User: What surface of the target does the binder cover?

Model: A helical face of the N-terminal domain of an actinomycete RsbU phosphatase, where hydrophobic side chains lie among histidines and charged residues.

User: Here is the target: MTAHADLLRDYRSAFLRHLSRHEESSLTAGYQLGRGALAAGQSLLEVVRVHHEVLVEVLVDGPADEVPEVARAASDFLTEVLASYDMARRG

And the starting binder, a helical miniprotein: SKEEIKEYAKKLSELFKELAKKGPEGRRKVLEQIAKVFPKLAEALGKDYVEALAKSERLQEVIKSSPPEIREEFEELFKIVKSFYEKLRQ

Folding the sequences together gives this model.
């Protein structure tokens, strides 16, 4: 236990914040998450795995008519997390 | 349905877990299984999710700059996304 559980918890929190704010500045949590995942030794594949787990949780619990907006926000958020991870790895 | 979304997502999560554990030869078999599961989940999530991923220039840059040891896996995953996106456009 449980680098996966820590990443899942942190991803969920950051993604929900992103959804509630609907602003580009809310992607800062995603940026910090990507840097943190690298520092914790988590692979990019594990980040993608966690992303889909969180996305499904949000979609299952939420209204069906919000699925398109949540899906678009999820794609933007994932991209920011992955880009941050990649930048941190190369720096 | 929400039940279908949960089923496919659980299967996909296990496949990504296996992908991270496998060596190069074993990863190909896992990627083939992902290629069968991802379209079903993507269909349930809607075309906007797939379109956003497939058209993201920033994601494409990340994939191209990925370390050699994971670049092949990322490129294969992206091909699955692109292939399904092209099917949705037809």
């Amino acid at each position: 236990m449980t680098a996966h559980a820590d990443l899942l918890r942190d991803y969920r929190s950051a993604f929900l914040r992103h959804l509630s704010r609907h602003e580009e500045s809310s992607l800062t949590a995603g940026y910090q998450l990507g840097r943190g995942a690298l520092a914790a030794g988590q692979s990019l594949l594990e980040v993608v795995r966690v992303h889909h787990e969180v996305l499904v949780e949000v979609l299952v619990d939420g209204p069906a008519d919000e699925v398109p907006e949540v899906a678009r926000a999820a794609s933007d958020f994932l991209t920011e997390v992955l880009a941050s991870y990649d930048m941190a790895r190369r720096g | 349905s929400k039940e279908e979304i949960k089923e496919y997502a659980k299967k996909l999560s296990e496949l990504f877990k296996e992908l991270a554990k496998k060596g190069p030869e074993g990863r190909r078999k896992v990627l083939e299984q992902i290629a069968k599961v991802f379209p079903k989940l993507a269909e349930a999530l809607g075309k906007d999710y797939v379109e956003a991923l497939a058209k993201s220039e920033r994601l494409q840059e990340v994939i191209k700059s990925s370390p050699p040891e994971i670049r092949e896996e990322f490129e294969e995953l992206f091909k699955i996304v692109k292939s399904f996106y092209e099917k949705l456009r037809q």

What should I know about the evidence?

Model: Every structure and effect on binding here comes from computation, not experiment. Each round's substitutions are made in the binder and compared with the running best.

User: Round one makes A9G and L77D. What happens?

Model: Predicted binding is weaker. Binder Ala9 rests against target Val56, and binder Leu77 grazes target Leu45. The variant has no reliable placement; glycine may loosen the first helix, while aspartate brings charge near a hydrophobic spot.

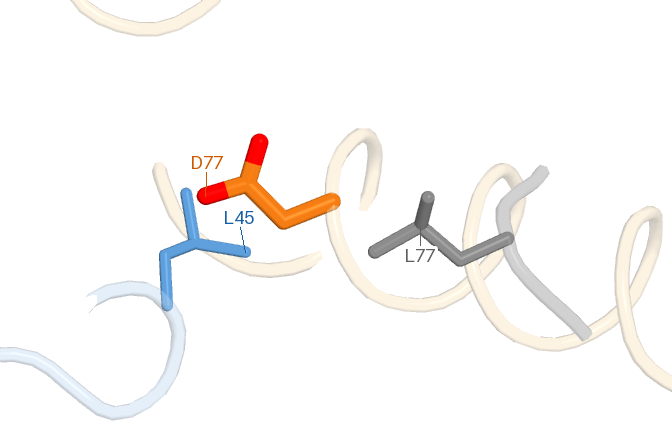
L77D near target Leu45, overlaid on the earlier pose, with the old side chain gray, the new orange and the target blue. Dashes in these pictures mark polar contacts in a single prediction; the discussion ignores those that don't recur across predictions.

User: What about S13A with F16H?

Model: They are expected to hurt. In the first helix, Ser13 hydrogen-bonds to target Arg49 and Glu53, while Phe16 lies against target Val48 and Arg49. Alanine lacks the hydroxyl and histidine is more polar, perhaps explaining why docking becomes uncertain.

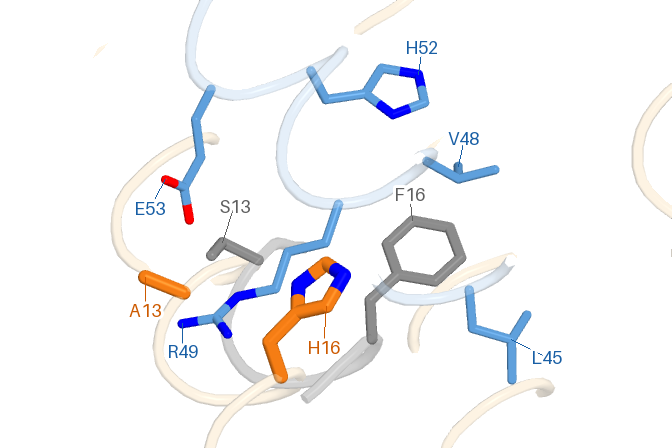
S13A and F16H overlaid on the earlier pose, near target Val48, Arg49 and Glu53.

User: And S13D with R58Q?

Model: Binding is less likely, by the model, and no dependable pose emerges. Aspartate might repel target Glu53. Glutamine cannot reproduce the salt bridge from Arg58, in the binder's fourth helix, to target Glu80.

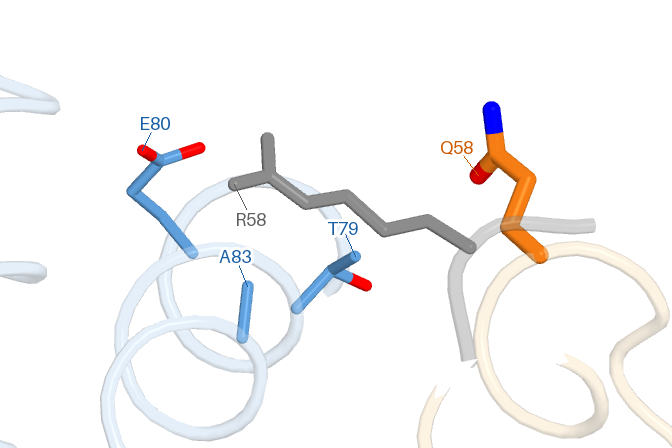
R58Q beside target Thr79, Glu80 and Ala83.

User: How do F16Y and Y49A fare?

Model: Predicted binding weakens, leaving the pose unresolved. Binder Tyr49, in the third helix, hydrogen-bonds to target His51 and His52 and contacts Leu55 and Ala71. Alanine removes that reach, which could outweigh the hydroxyl added at binder position 16.

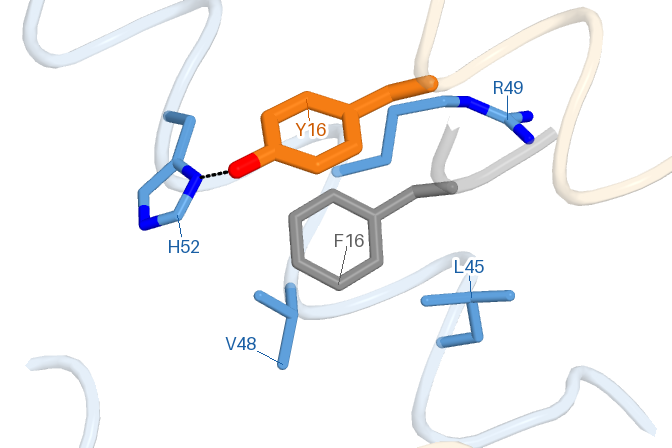
F16Y among target Leu45, Val48, Arg49 and His52.

User: Next, D48S and R58S?

Model: The pair is expected to hurt. Binder Asp48 and Arg58 form salt bridges with target Arg72 and Glu80, respectively. Uncharged serines can keep neither, a possible reason the complex becomes uncertain.

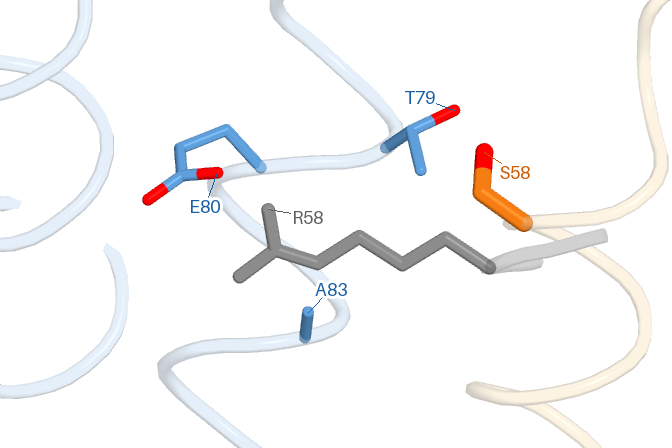
R58S overlaid on the earlier pose, near target Thr79, Glu80 and Ala83.

User: What do K17D and L53I do?

Model: They weaken predicted binding, with no trustworthy pose. Aspartate should relieve the repulsion between binder Lys17 and target Arg49, but may sacrifice their packing. Branched isoleucine may also fit differently where binder Leu53 meets target Ser75.

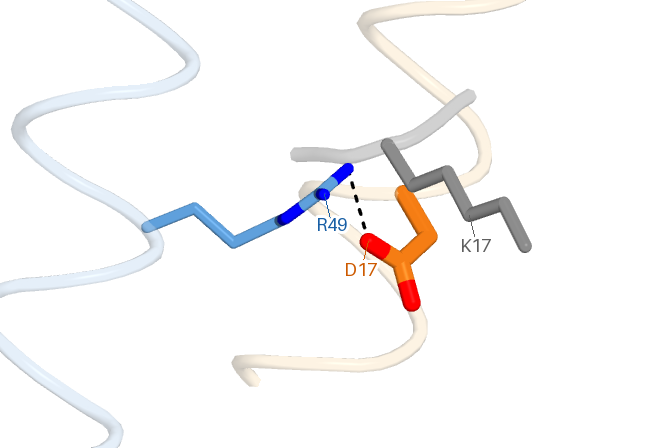
K17D beside target Arg49.

User: And L41M with D48L?

Model: The model finds binding less likely and cannot settle on a placement. Binder Leu41, in the second helix, only brushes target His52, so losing the salt bridge to target Arg72 is a plausible cause, though untested alone.

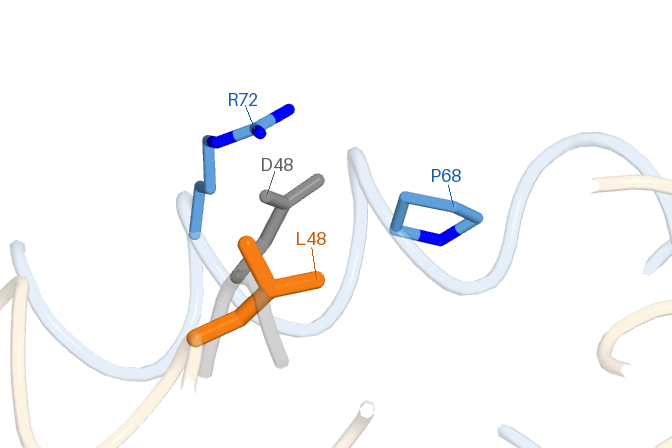
D48L near target Pro68 and Arg72.

User: What about Y49K and L53A?

Model: Predicted binding is weaker, and docking is uncertain. Lysine replaces the aromatic ring beside target His51 and Leu55 with a flexible, charged chain, while alanine offers target Ser75 less surface.

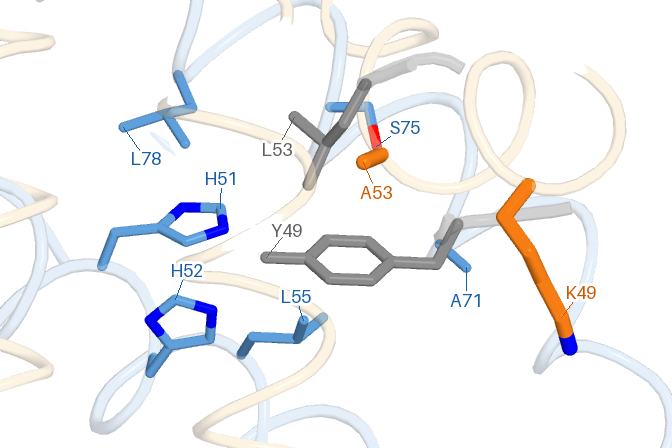
Y49K and L53A overlaid on the earlier pose, near target His51, His52, Leu55 and Ser75.

User: How about L19I and L41A?

Model: They are expected to hurt. Binder Leu19 contacts target Leu45, and binder Leu41 skims target His52. These modest contacts do not readily explain why the variant lacks a credible pose.

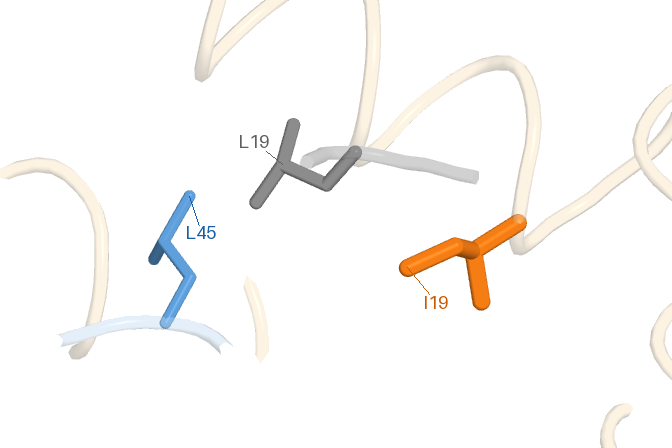
L19I overlaid on the earlier pose, beside target Leu45.

User: And L45F with F74V?

Model: Binding becomes less likely, by the model, with no firm placement. Binder Leu45, in the second helix, meets target Leu55; Phe74, in the fifth, covers target Leu44. Enlarging one and shrinking the other may upset the hydrophobic fit.

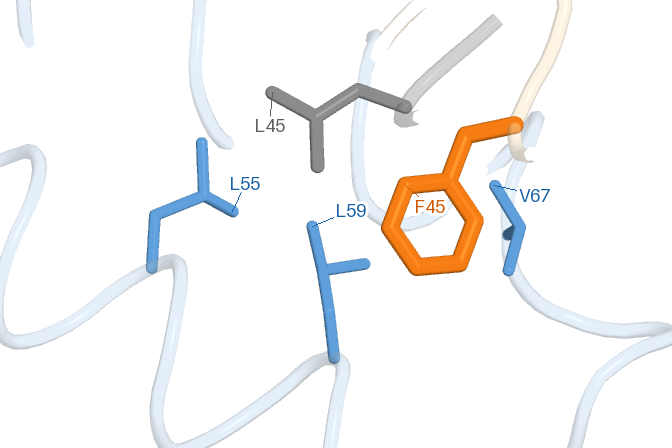
L45F near target Leu55, Leu59 and Val67.

User: What if L45F comes with L53S?

Model: Predicted binding is weaker, and the pose is unresolved. Serine gives up leucine's bulk against target Ser75, so phenylalanine cannot be blamed alone. The starting design remains the running best.

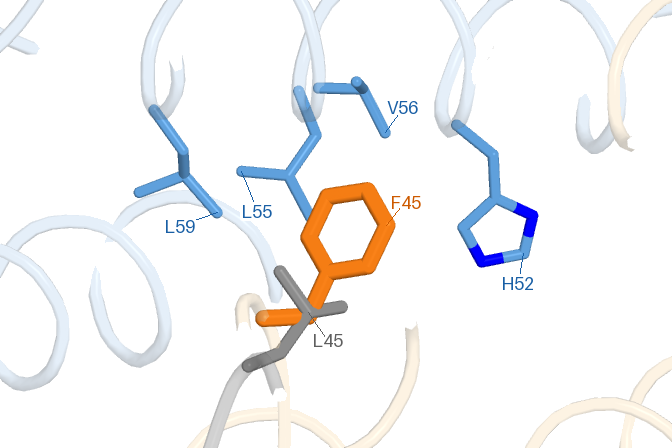
L45F among target His52, Leu55, Val56 and Leu59.

User: What happens with F16L and V62A?

Model: Predicted binding is stronger, and both carry forward. Binder Leu16 keeps phenylalanine's contacts with target Val48 and Arg49. In the fourth helix, Ala62 only grazes target Leu82 and Asp86, where valine packed against both and Ala83. Binder Pro67 also loses target Arg89, so the contacts leave the gain unexplained.

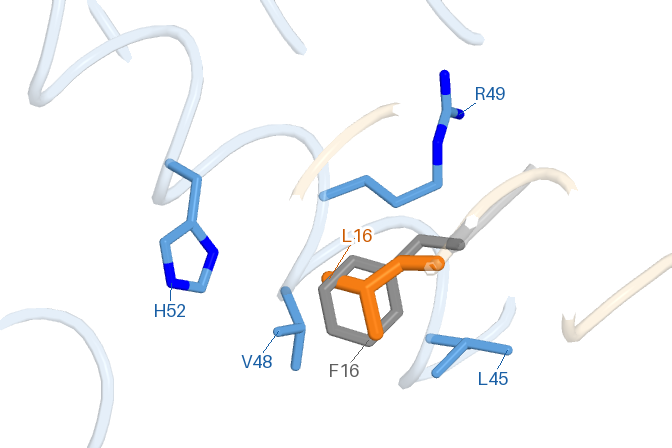
F16L among target Leu45, Val48, Arg49 and His52.

User: Then L45Y and I70S?

Model: They are expected to hurt. Binder Tyr45 retains target Leu55 and trades Ala71 for Leu59, while binder Tyr49 loses its hydrogen bond to target His52. Neither residue at binder loop position 70 steadily contacts the target, so any effect there may be indirect.

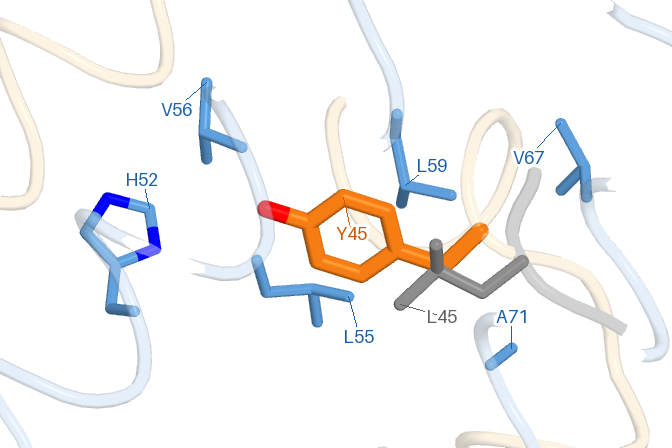
L45Y near target His52, Leu55, Leu59 and Ala71.

User: And Y49L with L77D?

Model: Predicted binding is far weaker, without a reliable pose. Leucine cannot make tyrosine's hydrogen bonds to target His51 and His52, and aspartate puts charge near target Leu45. Either could contribute.

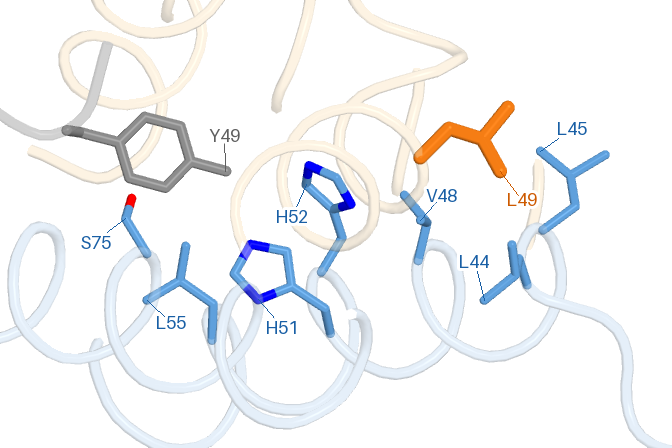
Y49L overlaid on the earlier pose, near target His51, His52, Leu55 and Ser75.

User: What about L45Y with D48E?

Model: Binding is less likely, by the model. Binder Tyr45 hydrogen-bonds to target His52 and contacts Leu55, Val56 and Leu59. Binder Glu48 adds target Pro68 to the existing Arg72 contact. However, hydrogen bonds from binder Tyr49 to target His52 and binder Lys2 to target Gly62 disappear, perhaps offsetting those gains.

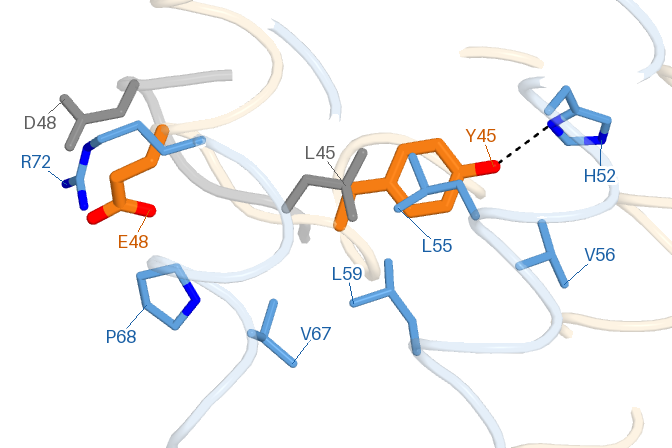
L45Y and D48E near target His52, Leu55, Pro68 and Arg72.

User: And L45Y with A62I?

Model: This is expected to help, and becomes the running best. Binder Tyr45 makes the same contacts as in the previous round, but Tyr49 now keeps its bond to target His52. Binder Ile62 presses against target Leu82 and Ala83, apparently filling space alanine left. Tyrosine's value seems to depend on its partner substitution.

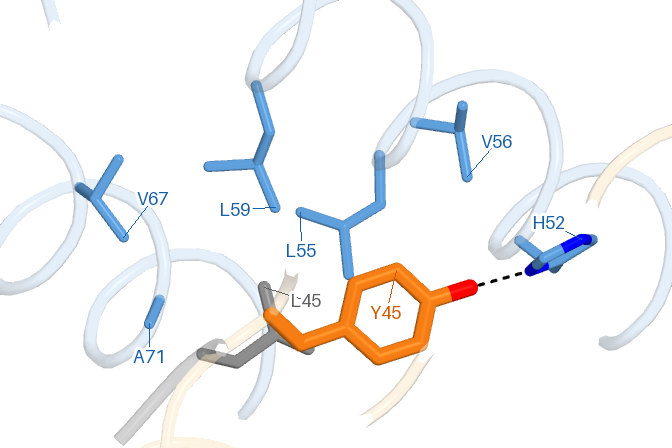
L45Y among target His52, Leu55, Val56 and Leu59.

User: How do A52S and E73D fare?

Model: Predicted binding is far stronger, and both are kept. In the third helix, binder Ala52 only brushed target Ser75; serine hydrogen-bonds to both Ser75 and Arg72. Shortening binder Glu73 largely withdraws an acidic side chain from hydrophobic target Leu45. Both changes make chemical sense, but neither is tested alone.

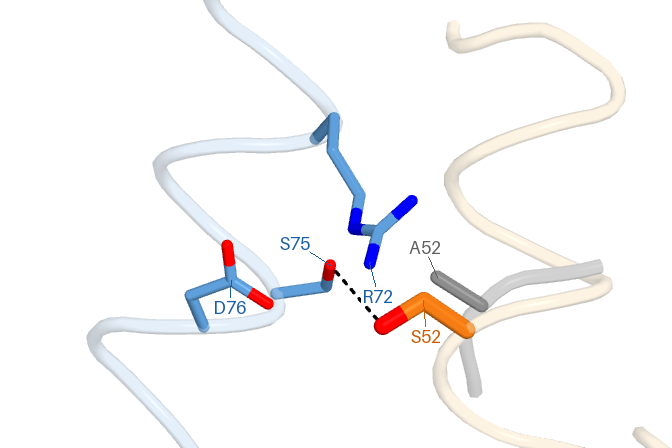
A52S beside target Arg72, Ser75 and Asp76.

User: Which design is best overall?

Model: That one, combining F16L, L45Y, A52S, V62I and E73D relative to the start. Its predicted binding is far stronger than the starting design's, with a confidently modelled interface.

Its sequence is: SKEEIKEYAKKLSELLKELAKKGPEGRRKVLEQIAKVFPKLAEAYGKDYVESLAKSERLQEIIKSSPPEIREDFEELFKIVKSFYEKLRQ

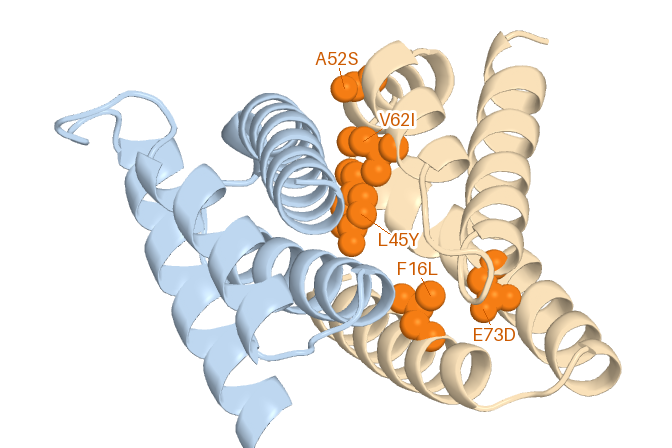
The final complex, with the target pale blue, the binder pale orange and the changed side chains as orange spheres.

User: So what does this target want from a binder?

Model: The predictions favor hydrophobic packing interspersed with well-placed hydrogen bonds. At the center, binder tyrosines 45 and 49 cover target Leu55 and offer hydroxyls to His52 and His51, respectively. Around them, the favored binder has Leu16 against target Val48 and Arg49, Ile62 against target Leu82 and Ala83, and Phe74 over target Leu44 and Leu45.

Polar target patches suit small hydrogen-bonding residues: binder Ser13 for Arg49 and Glu53, Ser52 for Arg72 and Ser75, and Ser65 for Asp86. Binder Arg58 supplies a positive charge for target Glu80.

The predictions disfavor replacing binder Tyr49, Ser13, Asp48, Leu53 or Arg58, or putting aspartate at binder position 77. Because every substitution comes paired with another, these preferences remain inferences from combinations.